Designing a nanobody against a yeast glutaredoxin domain

How can a binder cover exposed tryptophan, proline and tyrosine rings while accommodating the charged side chains around them? That is the problem posed by this site on a glutaredoxin domain-containing protein from Saccharomycetales. The structures and binding effects described here may be plausible, but all are computed, not measured.

Target sequence: MASVTYLKKAQAYIDNNQYFAISKSWCPDCHYLVAILKKYGVLNKFEILELDKLKDQKEAFELEKAFTQLSGRKWVPTIWANGKYFGTEQDLKKYESLDQTEEIFKKNGLL

Starting nanobody: EVQLVESGGGVVQPGGSLRLSCAASGFTFSDYTGYWYRQAAGIERELIAAINTLGIAGYVDSVKGRFTISRDNSENTMYLQMNSLRAEDTGLYYCATRNARKSYDEIDYWGQGTLVTVSS

Predicted structure:
């Protein structure tokens, strides 16, 4: 269970960035997210927090617990848009297979 | 019976290359994310590379540009090509797998390890 301090910090990342994701630099699924964001020309609109690259790894652990509590799942990448849970790379894979990604991005103000 | 069996370890000089193999049996390898970990003496086992079910790879900084993870799902095998080897790469190398639908840090299966020694 995440502390109130780290829940507030995690929520601030989500609230202060219109398009936000948590990530780990070694993660292949996070690389997929970046590739899709590049494909649609929207990578520069995202704040992506690489948890494994934070200088304070005790803080990174507590932040990951907080993001897990807020999303309901321990997963990278996890994406929020407009202050609300958006999904993961698995959702983007689904949208790509159904040719729905552009429509979904327009709906969320990304395009 | 589930097995992961590493092979290809050995002794090599600095600057040399080795190719490790991880043969999987007893499960549907194509549904699993593959990992290589290594463990030097006196140090905790560390992740060095990962490859997802789509074949997309990721690496930690200490091996990026020198090591290449790959998989052949038709052969139920994962590989690690290690180039430009350094003394600090010495250690026991483990393959590991996780079902792609589980949390990313929940390893299902581990191999027994293959030893890589980089010395002059």
């Amino acid at each position: 269970m995440a502390s109130v301090t780290y829940l507030k910090k995690a929520q601030a990342y989500i609230d202060n960035n219109q398009y936000f994701a948590i990530s780990k630099s070694w993660c292949p699924d996070c690389h997929y997210l970046v590739a899709i964001l590049k494909k649609y020309g929207v990578l520069n609109k995202f704040e992506i927090l690489e948890l494994d690259k934070l200088k304070d790894q005790k803080e990174a652990f507590e932040l990951e617990k907080a993001f897990t509590q807020l999303s309901g799942r321990k997963w990278v990448p996890t994406i929020w848009a407009n202050g609300k849970y958006f999904g993961t790379e698995q959702d983007l894979k689904k949208y790509e297979s159904l040719d729905q990604t552009e429509e979904i991005f327009k709906k969320n103000g990304l395009l | 019976e589930v097995q992961l069996v590493e092979s290809g370890g050995g002794v090599v000089q600095p600057g040399g290359s080795l190719r490790l193999s991880c043969a999987a049996s007893g499960f549907t390898f194509s549904d699993y994310t593959g990992y290589w970990y290594r463990q030097a003496a006196g140090i905790e086992r560390e992740l060095i590379a990962a490859i997802n079910t789509l074949g997309i790879a990721g690496y930690v900084d200490s091996v990026k540009g020198r090591f290449t993870i790959s998989r052949d799902n038709s052969e139920n095998t994962m590989y690690l090509q290690m180039n430009s080897l350094r003394a600090e790469d010495t250690g026991l190398y483990y393959c590991a797998t996780r079902n792609a639908r589980k949390s990313y840090d929940e390893i299902d299966y581990w191999g027994q390890g293959t030893l890589v020694t980089v010395s002059s």

Residues are numbered sequentially along each chain, not by an antibody scheme. Each round alters the template, meaning the best design so far, and is compared with it.

1. What do A50L, I51V and G58V do in CDR2? Binder Ala50 rests on target Trp26 and Pro28, while Ile51 grazes target Pro28 and Gly58 skims target Trp26, Pro28 and His31. Prediction: The variant ranks far worse and cannot be placed on the target with confidence. Crowding at positions 50 and 58 is a possible cause, though neither is tested alone here.

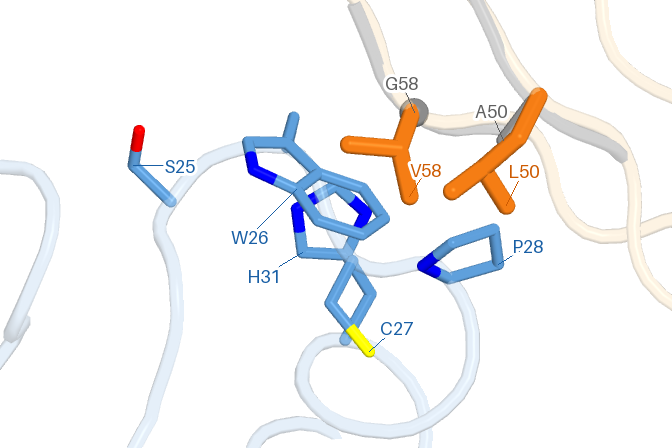
G58V and A50L, with the variant laid onto the earlier pose, showing old side chains in gray, new ones in orange and target residues, including Trp26, Pro28 and His31, in blue. In every panel, a dashed line is a polar contact in that particular model; the text counts only contacts that most of the models share.

2. How does I56V fare, given that the binder's Ile56 lies against target Pro28 and Tyr32? Prediction: Predicted affinity is lower. Valine keeps the Pro28 contact but loses Tyr32, which suggests that this position needs more reach.

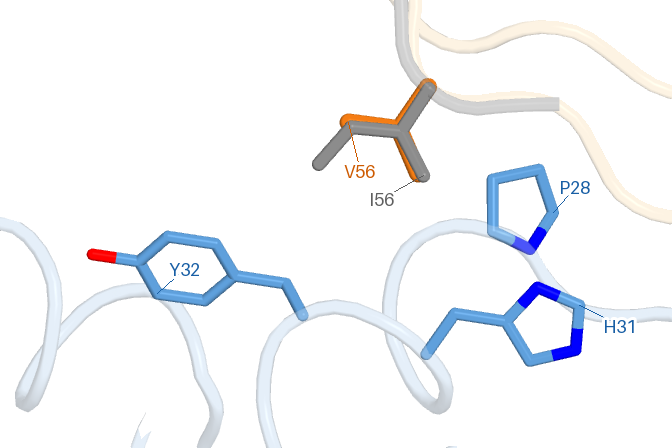
I56V beside target Pro28, His31 and Tyr32.

3. What about I56Y, at the same contact with target Pro28 and Tyr32? Prediction: This design is predicted to bind more tightly and becomes the template. Tyr56 keeps both partners and adds target His31 and Ala35. Its broad ring probably covers this helical face more fully than isoleucine can.

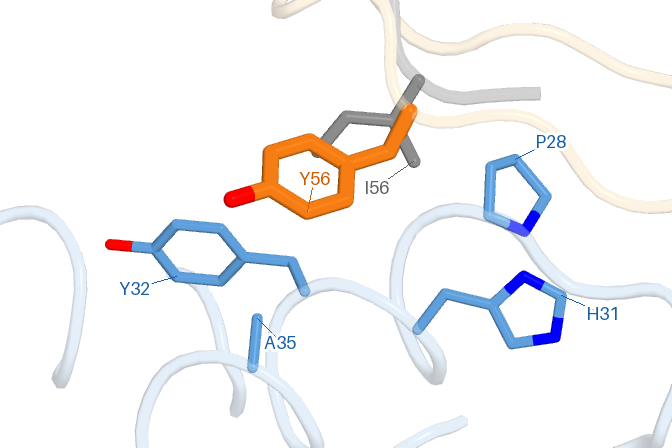
I56Y beside target Pro28, His31, Tyr32 and Ala35.

4. What follows from L54K and Y59N? Binder Leu54 leans on target Tyr32 and Lys93, and binder Tyr59 just brushes target Ser25 and Trp26. Prediction: A much weaker binder is expected. Lys54 hardly meets the target, and binder Tyr56 loses target Ala35, although framework Val60 gains contact with target Trp26. Trading a hydrophobic contact for a positive charge near Lys93 is a likely cost, but Y59N may contribute.

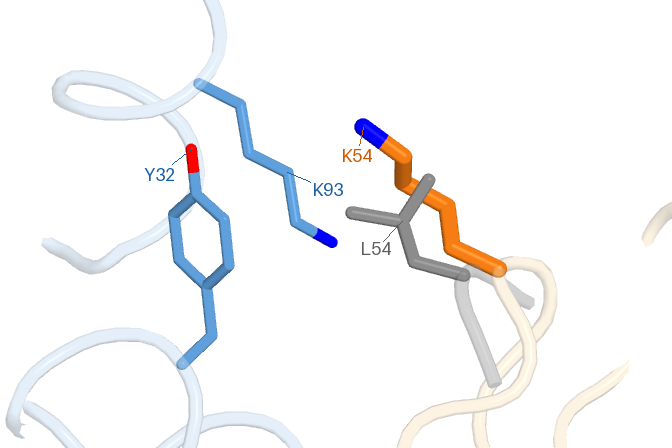
L54K near target Tyr32 and Lys93.

5. How do A57V, R98I and A100S act together? Binder Ala57 has a backbone hydrogen bond to target His31. In CDR3, Arg98 rests on target Trp75, and Ala100 grazes target Trp75 and Gln90. Prediction: The combination ranks better, and all three substitutions are carried forward. Val57 keeps the bond, while Ile98 and Ser100 make no lasting contact. Binder Arg101 gains a backbone hydrogen bond to target Arg73, and binder Tyr104 and Asp105 settle against target Glu64 and Lys74, respectively. CDR3 may sit more favorably, but this round cannot single out a cause.

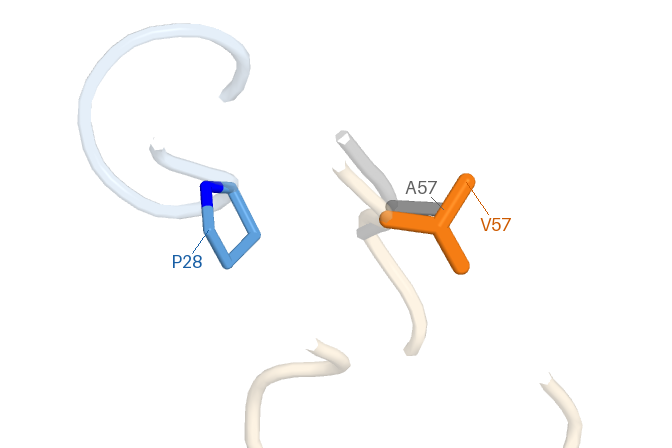
A57V near target Pro28.

6. What does G58F do where the binder's glycine skims target Trp26, Pro28 and His31? Prediction: Predicted affinity is far lower. Phe58 presses on Trp26 and His31, and binder Ser103 meets target Lys74. However, framework Asp61 loses its salt bridge to target Lys53, and binder Arg101 loses its bond to target Arg73. The ring may wedge the partners out of position.

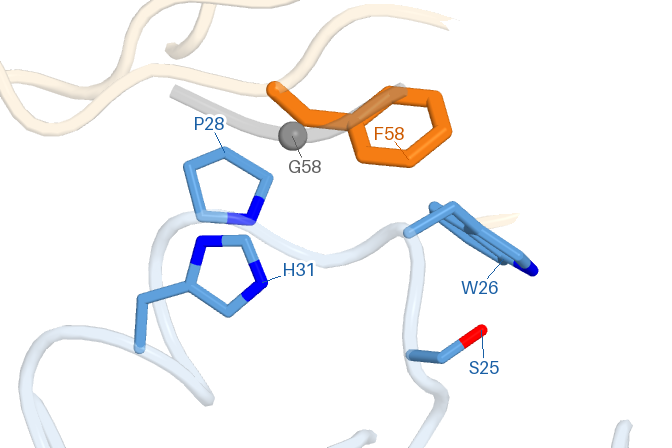
G58F among target Ser25, Trp26, Pro28 and His31.

7. What is the effect of N52L? Binder Asn52 sits against target Pro28 and hydrogen bonds to target Asp29. Prediction: The design ranks far worse, and no reliable bound arrangement emerges. Leucine is similar in size, but its side chain cannot donate a hydrogen bond, so it probably leaves the Asp29 carboxylate without a partner.

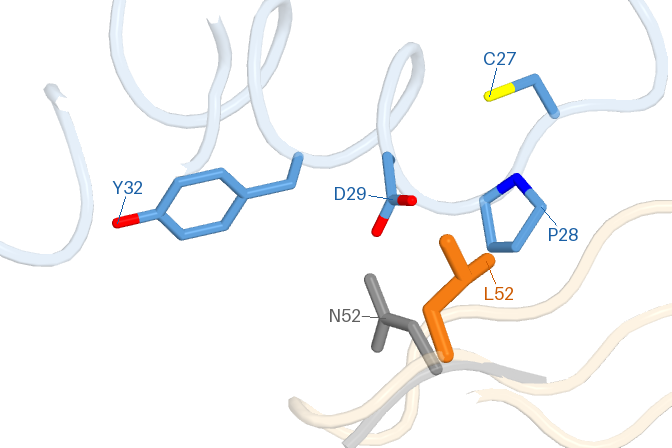
N52L, with the variant laid onto the earlier pose, near target Cys27, Pro28, Asp29 and Tyr32.

8. What happens with N52K, Y56F and R101N? Binder Asn52 engages target Pro28 and Asp29, and binder Tyr56 covers the target helix from Pro28 to Ala35. Binder Arg101 forms a salt bridge with Asp29, rests on target Trp75, and has a backbone bond to target Arg73, whose like charge lies close. Prediction: The variant is predicted to bind much more weakly. Lys52 forms a salt bridge with Asp29, but Phe56 retains only target Tyr32, and Asn101 makes only glancing contacts. The losses seem to outweigh the new charge pair, though the three effects cannot be separated.

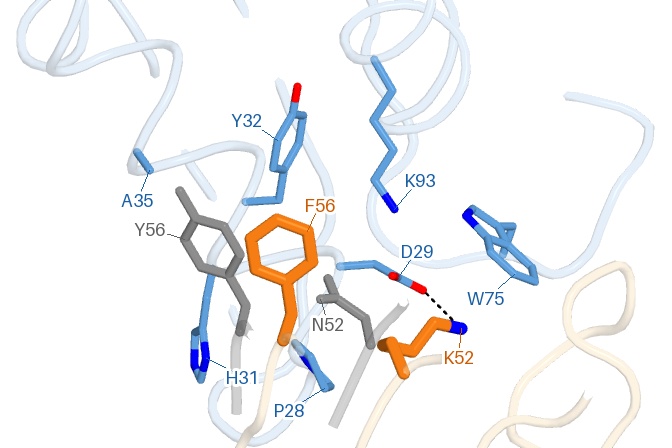
Y56F and N52K with target residues including Pro28, Asp29, His31 and Tyr32.

9. Where do Y56N, R101Q and Y104R lead? Binder Tyr56 and Arg101 have the template contacts just described. Binder Tyr104 nestles among target Trp26, Lys74, Trp75 and Val76 and hydrogen bonds to target Lys24 and Glu64. Prediction: This is expected to be a far weaker binder. Asn56 keeps only target Pro28, while Gln101 and Arg104 scarcely reach the target. Removing two well-seated rings is a likely explanation.

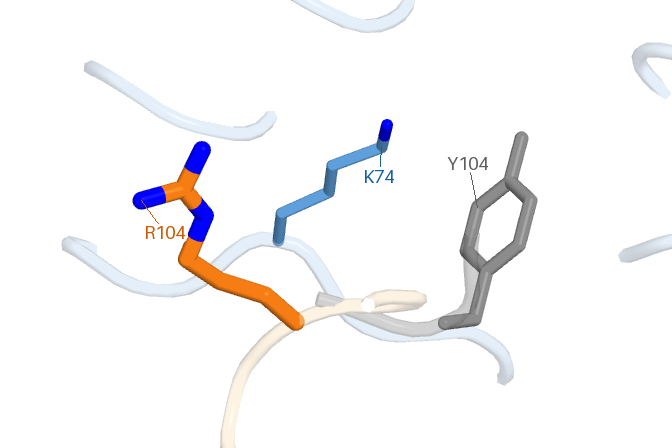
Y104R near target Lys74, with the old binder laid onto the new pose.

10. What comes of G34L in CDR1 and D108E in CDR3, where neither original residue touches the target consistently? Prediction: Predicted affinity is higher, and both substitutions join the template. The new residues also lack steady contact. Binder Ile98 now meets target Trp75, while binder Arg101 loses its bond to target Arg73. These contacts do not clearly explain the gain, which may reflect a change in loop shape.

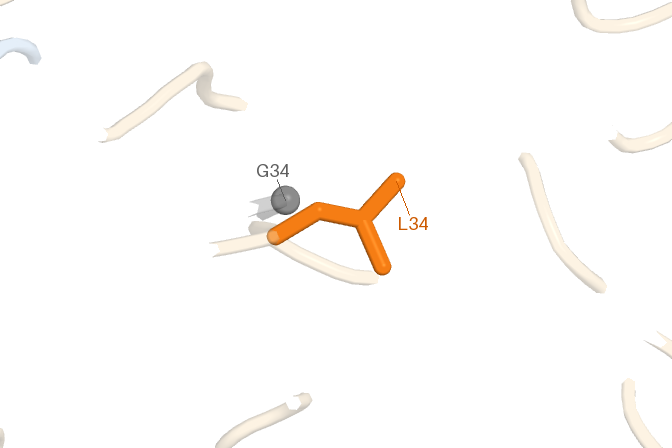
G34L, with no target residue close enough to be drawn.

11. How does the template respond to A50R and R101K? Binder Ala50 rests on target Pro28, and binder Arg101 now only brushes target Arg73. Prediction: The pair ranks far worse, leaving the binding pose uncertain. As with leucine in round 1, position 50 may lack room for a large side chain, although both rounds include other substitutions.

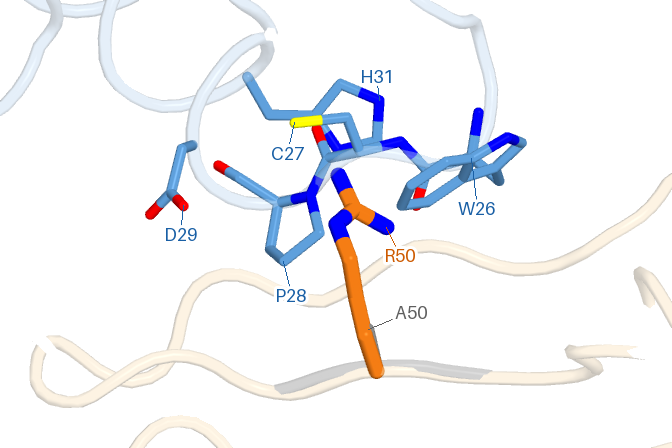
A50R, with the variant laid onto the earlier pose, near target residues including Trp26, Pro28 and Asp29.

12. What do Y35R, V57I and S103F bring? Binder Tyr35 grazes target Trp26, Val57 has its backbone bond to target His31, and Ser103 skims target Lys74 and Trp75. Prediction: Much weaker binding is predicted. Arg35 and Phe103 find no stable contact, and Ile57 loses the bond, merely brushing target Pro28. The binder may sit differently, but which substitution is responsible is unclear.

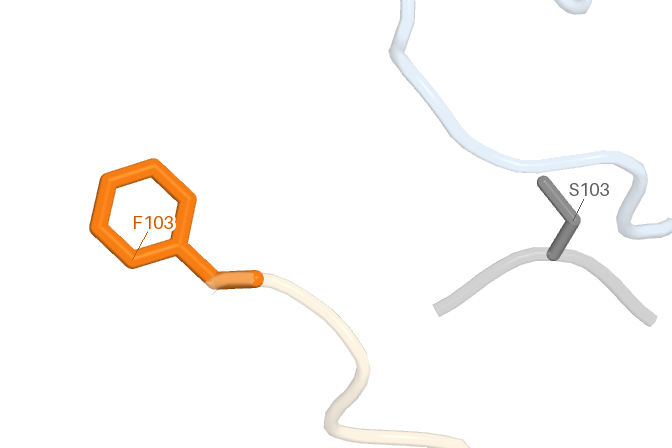
S103F, with the old binder laid onto the new pose and no target residue close enough to be drawn.

13. What of G58A, I98V and S103T? Binder Gly58 lightly touches target Trp26, Pro28 and His31, Ile98 rests on target Trp75, and Ser103 skims target Lys74 and Trp75. Prediction: Modelled affinity is far lower. Ala58 presses on target Trp26, Cys27 and Pro28, and Thr103 on Lys74, but Val98 leaves Trp75. Binder Lys102 and Tyr104 lose backbone bonds to target Arg73 and Lys74, respectively, and Tyr104 no longer lies against target Glu64. Alongside rounds 1 and 6, this hints that even a methyl group crowds position 58, though the CDR3 substitutions may share the blame.

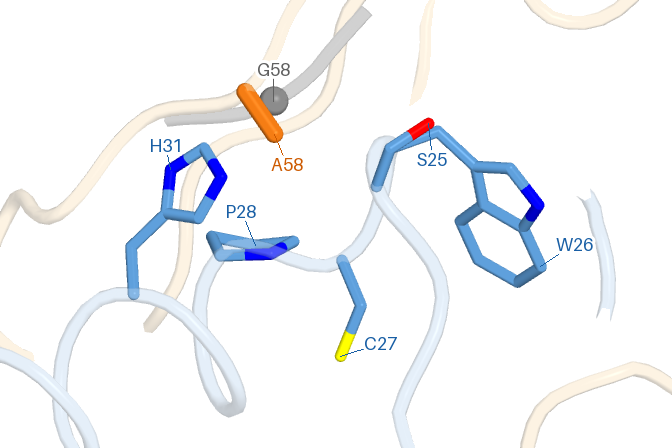
G58A among target residues including Trp26, Cys27 and Pro28.

14. What does Y104I do alone? Binder Tyr104 sits among target Trp26, Lys74, Trp75 and Val76, with hydrogen bonds to target Lys24 and Glu64 and a backbone bond to Lys74. Prediction: A weaker binder is expected. Ile104 touches only the tryptophans and makes none of those bonds, and binder Ile98 loses Trp75. Hydrophobic bulk apparently cannot replace a ring tipped with a hydroxyl.

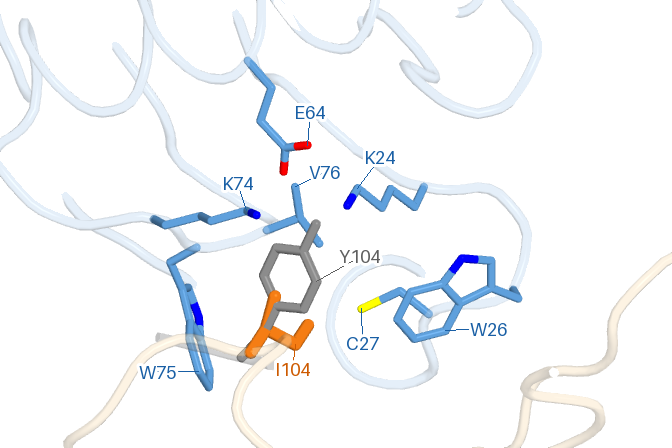
Y104I among target residues including Lys24, Trp26, Glu64, Lys74 and Trp75.

15. What happens when V57A restores the starting residue, at the binder's backbone bond to target His31? Prediction: The reversion ranks worse. Ala57 keeps the bond, but binder Ile98 loses target Trp75, and binder Lys102 loses its bond to target Arg73. Valine is therefore favored over alanine in this template, perhaps because it helps position the binder.

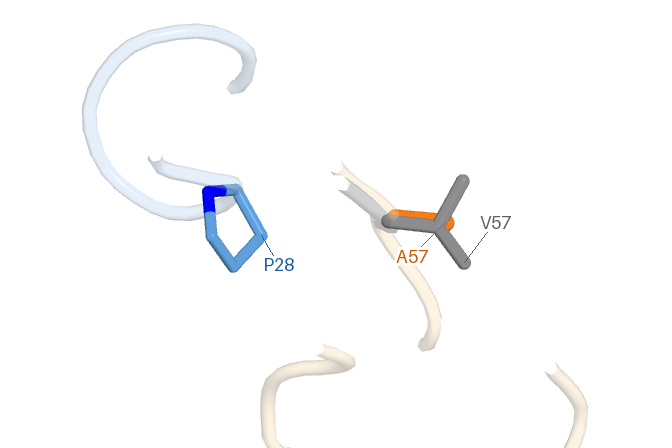
V57A near target Pro28.

16. How do T53N and S103T fare? Binder Thr53 grazes target Lys93, and binder Ser103 skims target Lys74 and Trp75. Prediction: The variant is predicted to bind more weakly. Asn53 gains a hydrogen bond to Lys93 and Thr103 leans on Lys74, but binder Tyr104 loses its backbone bond to Lys74. The same loss accompanies S103T in round 13, so the added methyl may disturb the loop, though it is never tested alone.

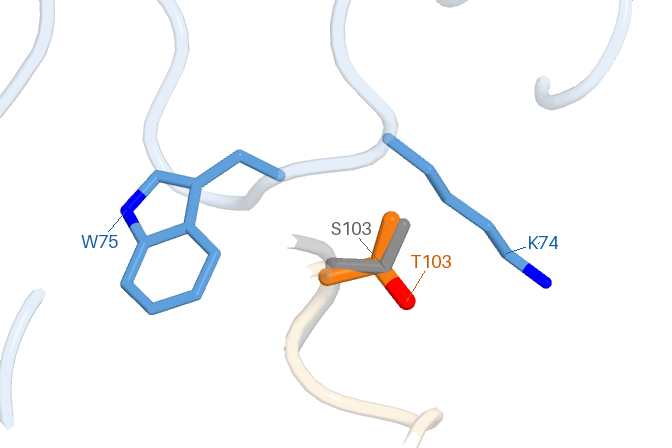
S103T beside target Lys74 and Trp75.

The best design overall is the template from round 10, carrying G34L, I56Y, A57V, R98I, A100S and D108E. It ranks far better than the start, and its interface is predicted with confidence.

Final nanobody: EVQLVESGGGVVQPGGSLRLSCAASGFTFSDYTLYWYRQAAGIERELIAAINTLGYVGYVDSVKGRFTISRDNSENTMYLQMNSLRAEDTGLYYCATINSRKSYDEIEYWGQGTLVTVSS

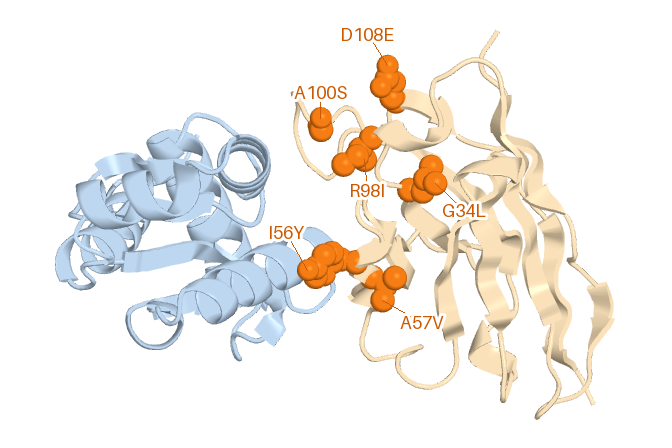
The whole final complex, with the target in pale blue, the binder in pale orange and side chains that differ from the start as orange spheres.

What does this target want from a binder? The predictions favor two tyrosine anchors. Binder Tyr56 spreads across target Pro28, His31, Tyr32 and Ala35, while binder Tyr104 lies against target Trp26 and Trp75 and hydrogen bonds to target Lys24 and Glu64. In CDR2 they also favor asparagine at 52 to partner target Asp29, leucine at 54 against target Tyr32 and Lys93, and valine at 57.

In the final model, framework Leu47 and Asp61 add contacts with target Trp26 and Lys53, respectively. CDR3 holds the target's Arg73 to Trp75 loop through hydrophobic Ile98, backbone bonds at 100, 102 and 104, and a salt bridge from Asp105. Binder Leu34 and Glu108 are favored as a pair, without steady target contact.

The predictions argue against removing either tyrosine anchor or replacing binder Gly58 and, less certainly, against enlarging binder Ala50 or Ser103 or placing a positive charge at 54. They favor added contact where the rest of the interface can stay in place.